Substitutions in an antibody Fv directed at a SpoVG family protein

The starting design is an antibody Fv, a heavy-chain variable domain paired with a light-chain one, and it has no reliably predicted way of sitting on its target. That target is a SpoVG family protein from Ezakiella, or possibly one domain of it. Structures and effects on binding here all come from computer prediction, and none is measured.

Target: MEITSVNVRLMENTGKLKAVCKVVMDDELAIHELKIIEGIHGLFIAMPSRQVKDEYFDIVHPVTNTMRKKMEEAIFKAYEAELARVD

Starting design: VH: EVQLVESGGGLVQPGGSLRLSCAASGYIPIFTHLNWVRQAPGKGLEWVGWIHLYNGKTTYAADFKRRFTFSLDTSKSTAYLQMNSLRAEDTAVYYCAKIRVFMSSGASVLAVWGQGTLVTVSS VL: DIQLTQSPSSLSASVGDRVTITCSASQDIDGYLNWYQQKPGKAPKVLIYFASKLYSGVPSRFSGSGSGTDFTLTISSLQPEDFATYYCQQTYTDLLTFGQGTKVEIK

Residues are numbered sequentially along each chain, without an antibody numbering scheme. Each mutant is made from, and compared with, the best design so far, called the baseline.

1. The first substitution, heavy-chain p.Phe31Val, replaces an aromatic ring in CDR-H1 with a small branched side chain. With the baseline's placement uncertain, Phe31 has no assignable partners. The result is a predicted loss. The mutant also lacks a dependable pose, so contacts cannot explain the difference.

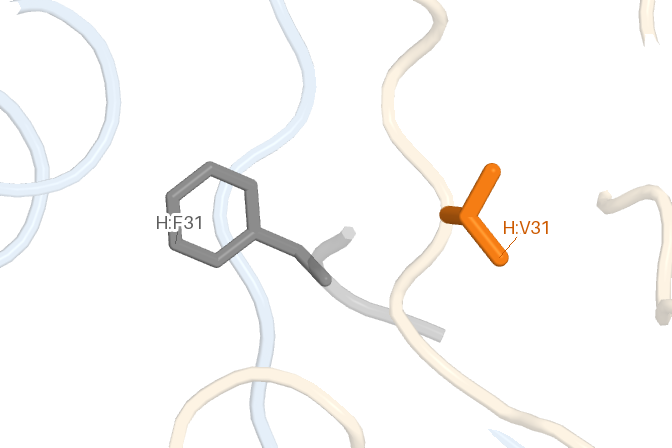
Heavy-chain p.Phe31Val, with the old binder laid onto the new pose and no target residue near enough to draw; close-ups show old side chains in gray, new ones in orange and target residues in blue. Each close-up shows one of several predicted models, with close polar atoms joined by dashes; some don't hold up in repeat predictions, and the text doesn't count them.

2. Heavy-chain p.Tyr27Met removes a ring from CDR-H1, while heavy-chain p.Met103Asp puts a negative charge in CDR-H3. Neither original residue has known contacts. The pair comes out behind in the prediction. The complex remains unsettled, and the two effects cannot be separated.

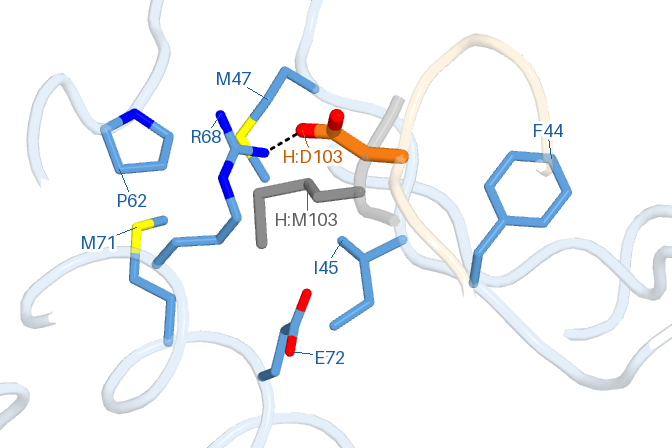
Heavy-chain p.Met103Asp with target residues including Ile45, Met47, Pro62 and Arg68.

3. In CDR-H2, heavy-chain p.Tyr54Arg exchanges an aromatic residue, whose partners are likewise unknown, for a flexible cation. A predicted loss follows. No trustworthy interface emerges to supply a reason, and the starting design remains the baseline.

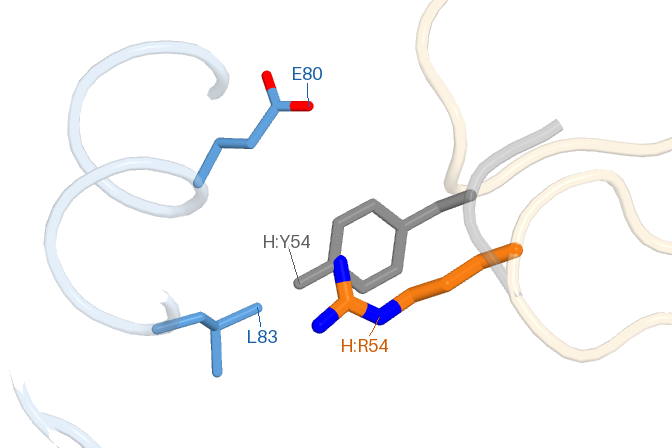
Heavy-chain p.Tyr54Arg with target Glu80 and Leu83.

4. Heavy-chain p.Ser104Asn replaces a hydroxyl in CDR-H3, as yet without defined contacts, with a longer amide. This mutant comes out ahead in the prediction and becomes the baseline. The Fv now has a credible pose, in which Asn104 makes a backbone-to-backbone hydrogen bond with Ile45 in a target strand. It also hydrogen-bonds to target Asp58 and to the backbone of Met47, and rests against Met47. An amide can both donate and accept hydrogen bonds, which may help the loop settle along the strand.

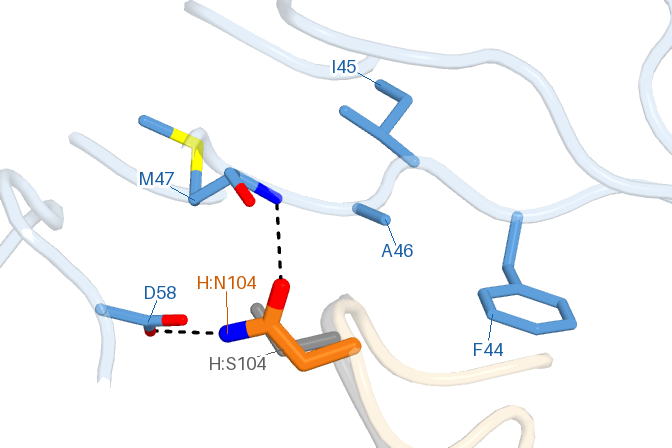
Heavy-chain p.Ser104Asn with target Ile45, Met47 and Asp58.

5. Heavy-chain Thr32, in CDR-H1, lies against target Gly42. The substitution p.Thr32Leu enlarges it and removes its hydroxyl. The predicted loss is large, and the pose becomes uncertain again. Glycine lets a neighbor come very close to the target backbone, so leucine may be too bulky here, or the hydroxyl may be missed.

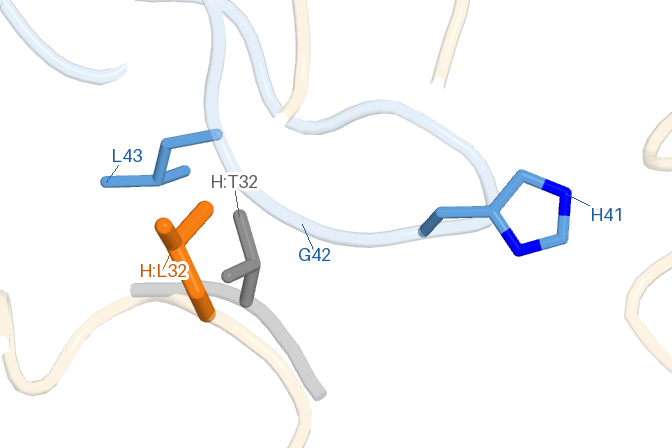
Heavy-chain p.Thr32Leu with target His41, Gly42 and Leu43.

6. Heavy-chain p.Met103Thr shortens a CDR-H3 side chain that touches target Ile45, Pro62, Arg68 and Glu72. The mutant falls far behind in the prediction and can no longer be placed with confidence. Methionine is long and flexible enough to reach both the target's strand and its helix, and a short, polar threonine probably cannot fill that space.

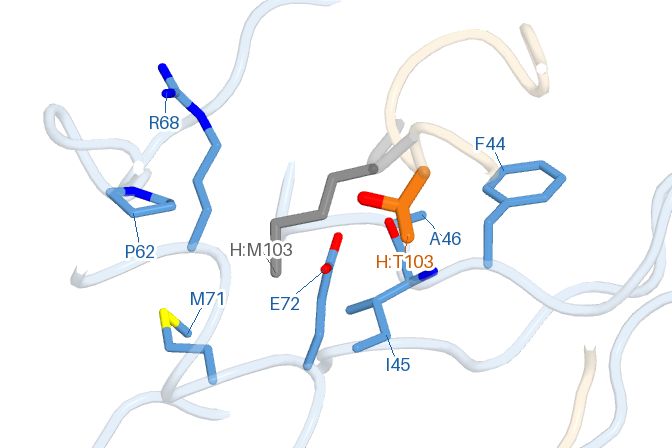
Heavy-chain p.Met103Thr laid onto the baseline's pose, with target Ile45, Pro62, Arg68 and Glu72.

7. This mutant combines heavy-chain p.Pro29Asn in CDR-H1 with light-chain p.Asp94Lys in CDR-L3. Pro29 has no consistent contact with the target, and Asp94 only grazes target Ile40 and His41. Together the substitutions give a large predicted gain, and both are carried forward. Asn29 lies against Phe76 in the target helix, while Lys94 stays as marginal as its predecessor. Removing proline may free CDR-H1 to fit the helix, and the charge reversal may act at a distance, but neither can be credited alone.

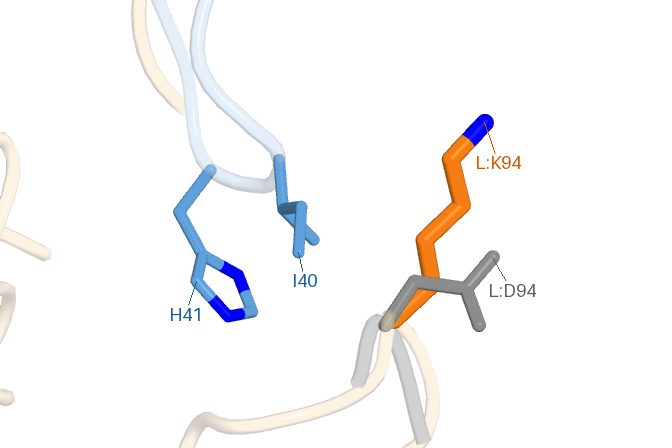
Light-chain p.Asp94Lys with target Ile40 and His41.

8. Two heavy-chain substitutions, p.Ile99Leu and p.Asn104Leu, fall in CDR-H3. Ile99 merely brushes target His41, whereas Asn104 hydrogen-bonds to target Ile45, Met47 and Asp58. The outcome is a large predicted loss, with no reliable pose. A bulky nonpolar side chain at 104 plausibly fits badly beside Asp58 and polar backbone groups, although the change at 99 could also disturb the loop.

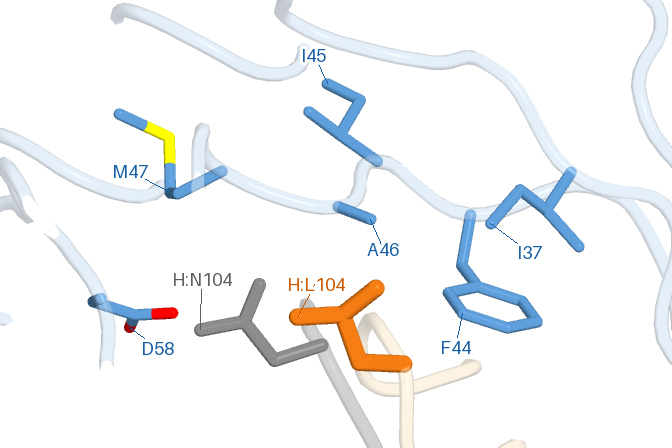
Heavy-chain p.Asn104Leu laid onto the baseline's pose, with target Ile45, Met47 and Asp58.

9. Heavy-chain p.Ile30Pro and p.Thr32His both alter CDR-H1. In the baseline, Ile30 rests on target Glu80, and Thr32 lightly touches target His41, Gly42 and Leu43. The double mutant comes out behind in the prediction. His32 sits against Gly42 and gains a hydrogen bond to the Leu43 backbone, but Pro30 scarcely reaches Glu80. The lost packing, proline's rigidity or histidine's bulk may outweigh the new bond.

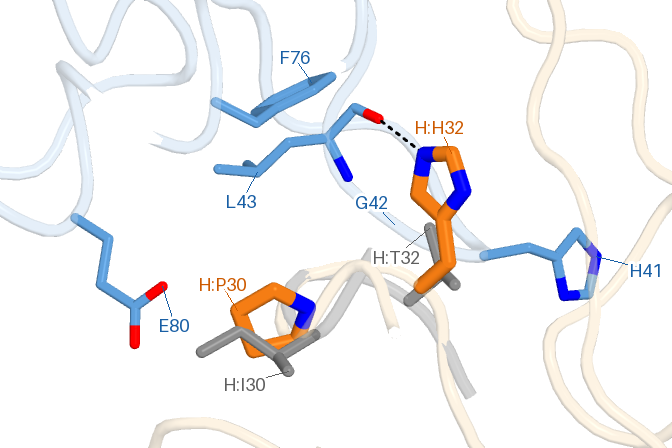
Heavy-chain p.Ile30Pro and p.Thr32His with target Gly42, Leu43 and Glu80.

10. Heavy-chain p.Arg100Glu reverses a charge in CDR-H3. Arg100 forms a salt bridge with target Glu72 but also lies near the positive Arg68 and Lys69. A predicted gain results, and Glu100 joins the baseline. It forms a salt bridge with Arg68, and heavy-chain Met103 adds a contact with target Met47. The likely explanation is that one salt bridge replaces another while the repulsion from two basic neighbors disappears.

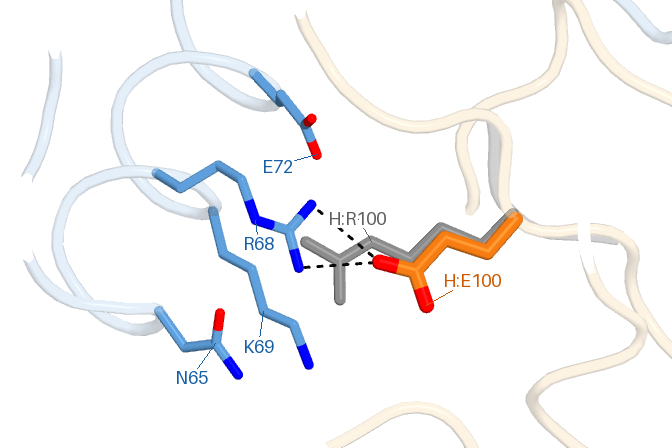
Heavy-chain p.Arg100Glu with target Arg68, Lys69 and Glu72.

11. Heavy-chain p.Asn29Trp puts a large indole in CDR-H1, where asparagine touches target Phe76. The prediction places this mutant behind the baseline. Trp29 reaches both Phe76 and Glu72 of the target, and heavy-chain Ile99 now leans on target His41. These added contacts do not account for the loss, but they show that touching more of the target need not improve a design.

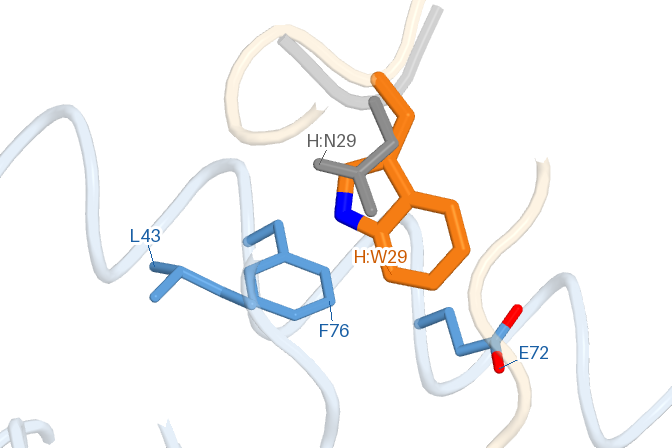
Heavy-chain p.Asn29Trp with target Leu43, Glu72 and Phe76.

12. Heavy-chain p.Asn104Gly is paired with light-chain p.Thr91Ala in CDR-L3. Asn104 engages target Ile45, Met47 and Asp58, and Thr91 shares a backbone hydrogen bond with target His41. The mutant is about level in the prediction, so the baseline stands. Gly104 keeps only the backbone bond to Ile45, and Ala91 keeps the bond to His41. Among other heavy-chain residues, Ile99 meets target His41, Met103 reaches Met71, and Glu100 lies near the like-charged Glu72. The backbone bonds seem to matter most at the two substituted positions, and the Asn104 side chain appears dispensable in this setting.

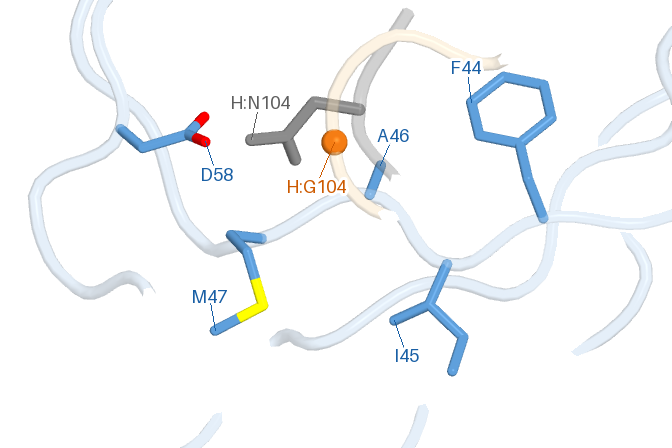
Heavy-chain p.Asn104Gly with target Ile45, Met47 and Asp58.

13. Heavy-chain p.Thr32Leu is now made in the current baseline, where Thr32 still lies against target Gly42. It gives a predicted loss, milder than in mutant 5. Leu32 keeps the Gly42 contact and heavy-chain Ile99 gains one with target His41, but heavy-chain His33 loses its hydrogen bond to His41. The larger side chain may nudge its neighbor out of position.

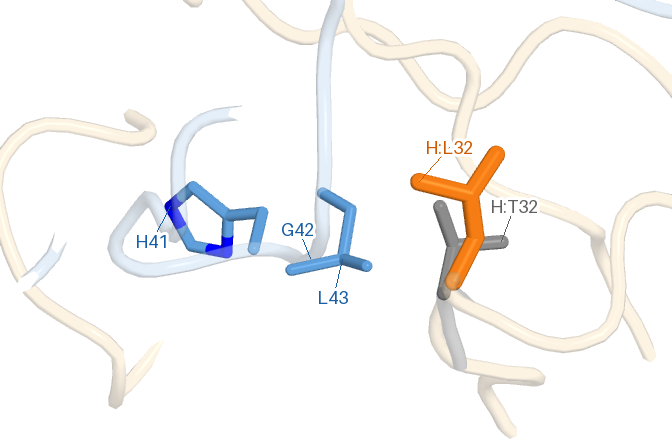
Heavy-chain p.Thr32Leu with target His41, Gly42 and Leu43.

14. Heavy-chain p.Phe31Ile keeps a CDR-H1 position hydrophobic while removing its ring. Phe31 makes a backbone-to-backbone hydrogen bond with target Leu43 and nestles among Leu43, Phe76, Tyr79, Glu80 and Leu83. The mutant comes out far behind in the prediction, and its placement is no longer dependable. A smaller, branched side chain probably cannot fill this largely hydrophobic pocket between strand and helix. The valine of mutant 1 points the same way, though that comparison lacks a reliable pose.

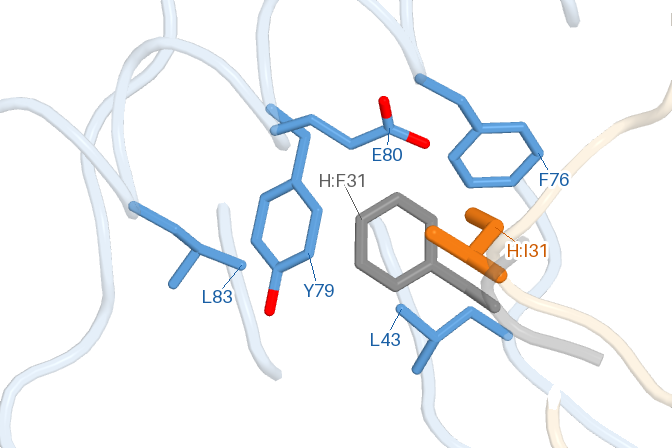
Heavy-chain p.Phe31Ile with target Leu43, Phe76, Tyr79, Glu80 and Leu83.

15. Heavy-chain p.Glu100Asp and p.Met103Leu are both conservative substitutions in CDR-H3. Glu100 pairs with target Arg68, and Met103 touches target Ile45, Met47, Pro62 and Arg68. Their combined effect is a predicted loss. Asp100 keeps the salt bridge but sits near the negative Glu72, which Leu103 also touches in addition to methionine's partners. Heavy-chain Asn104 no longer rests on target Met47, while light-chain Ser56 and Lys94 gain contacts with target Asn65 and Ile40, respectively. Charge repulsion or leucine's different shape could be responsible, and this mutant cannot distinguish them.

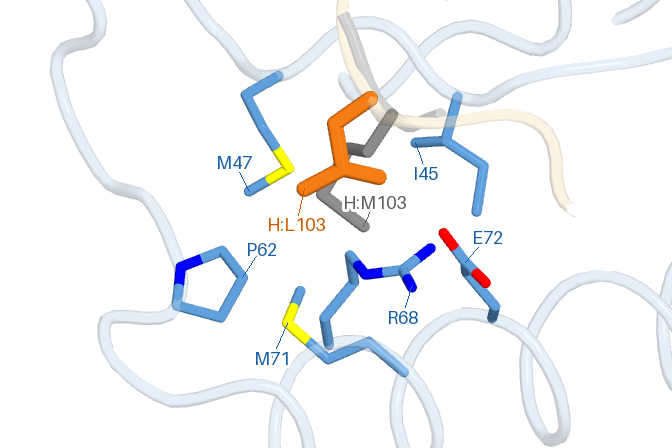
Heavy-chain p.Met103Leu with target Ile45, Met47, Pro62, Arg68 and Glu72.

The best design overall is mutant 10, which carries heavy-chain p.Pro29Asn, p.Arg100Glu and p.Ser104Asn together with light-chain p.Asp94Lys. It comes out far ahead of the starting design in the prediction, and its interface is modelled with confidence.

Final design: VH: EVQLVESGGGLVQPGGSLRLSCAASGYINIFTHLNWVRQAPGKGLEWVGWIHLYNGKTTYAADFKRRFTFSLDTSKSTAYLQMNSLRAEDTAVYYCAKIEVFMNSGASVLAVWGQGTLVTVSS VL: DIQLTQSPSSLSASVGDRVTITCSASQDIDGYLNWYQQKPGKAPKVLIYFASKLYSGVPSRFSGSGSGTDFTLTISSLQPEDFATYYCQQTYTKLLTFGQGTKVEIK

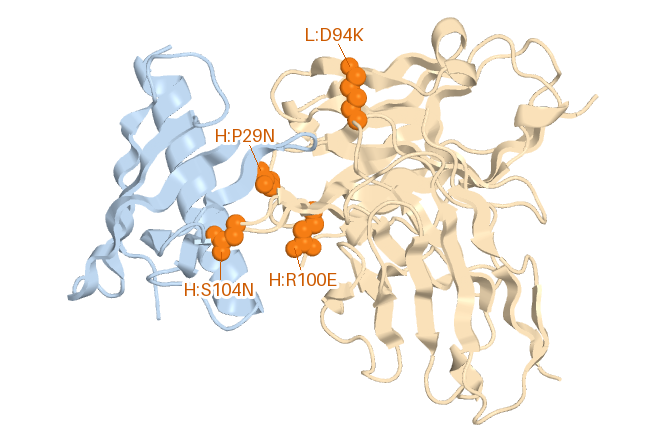
The final complex, with the target in pale blue, the Fv in pale orange and side chains that differ from the start as orange spheres.

Against this target, the predictions favor a binder that makes backbone hydrogen bonds to the strand containing Leu43 and Ile45 and fills the spaces between that strand and the helix. Heavy-chain positions 31 and 104 supply those bonds. Position 31 is best served by an aromatic ring beside target Leu43, Phe76, Tyr79 and Leu83, and position 103 by a long, flexible hydrophobic residue reaching target Ile45, Met47 and Pro62. At heavy-chain 100, glutamate facing target Arg68 is preferred to arginine. Asparagine suits heavy-chain 104, with glycine apparently tolerated, and the compact threonine suits heavy-chain 32.

Around this core, heavy-chain Tyr27, Asn29, Ile30 and Tyr54 line the target helix, while target His41 is held by hydrogen bonds with heavy-chain His33 and light-chain Thr91 and Thr93. Heavy-chain Asn29 and light-chain Lys94 are supported as a pair. The predictions argue against smaller branched residues at heavy-chain 31, short polar ones at 103, leucine at 32 and tryptophan at 29. Leucine at 104 is also suspect, although it is seen only alongside another substitution.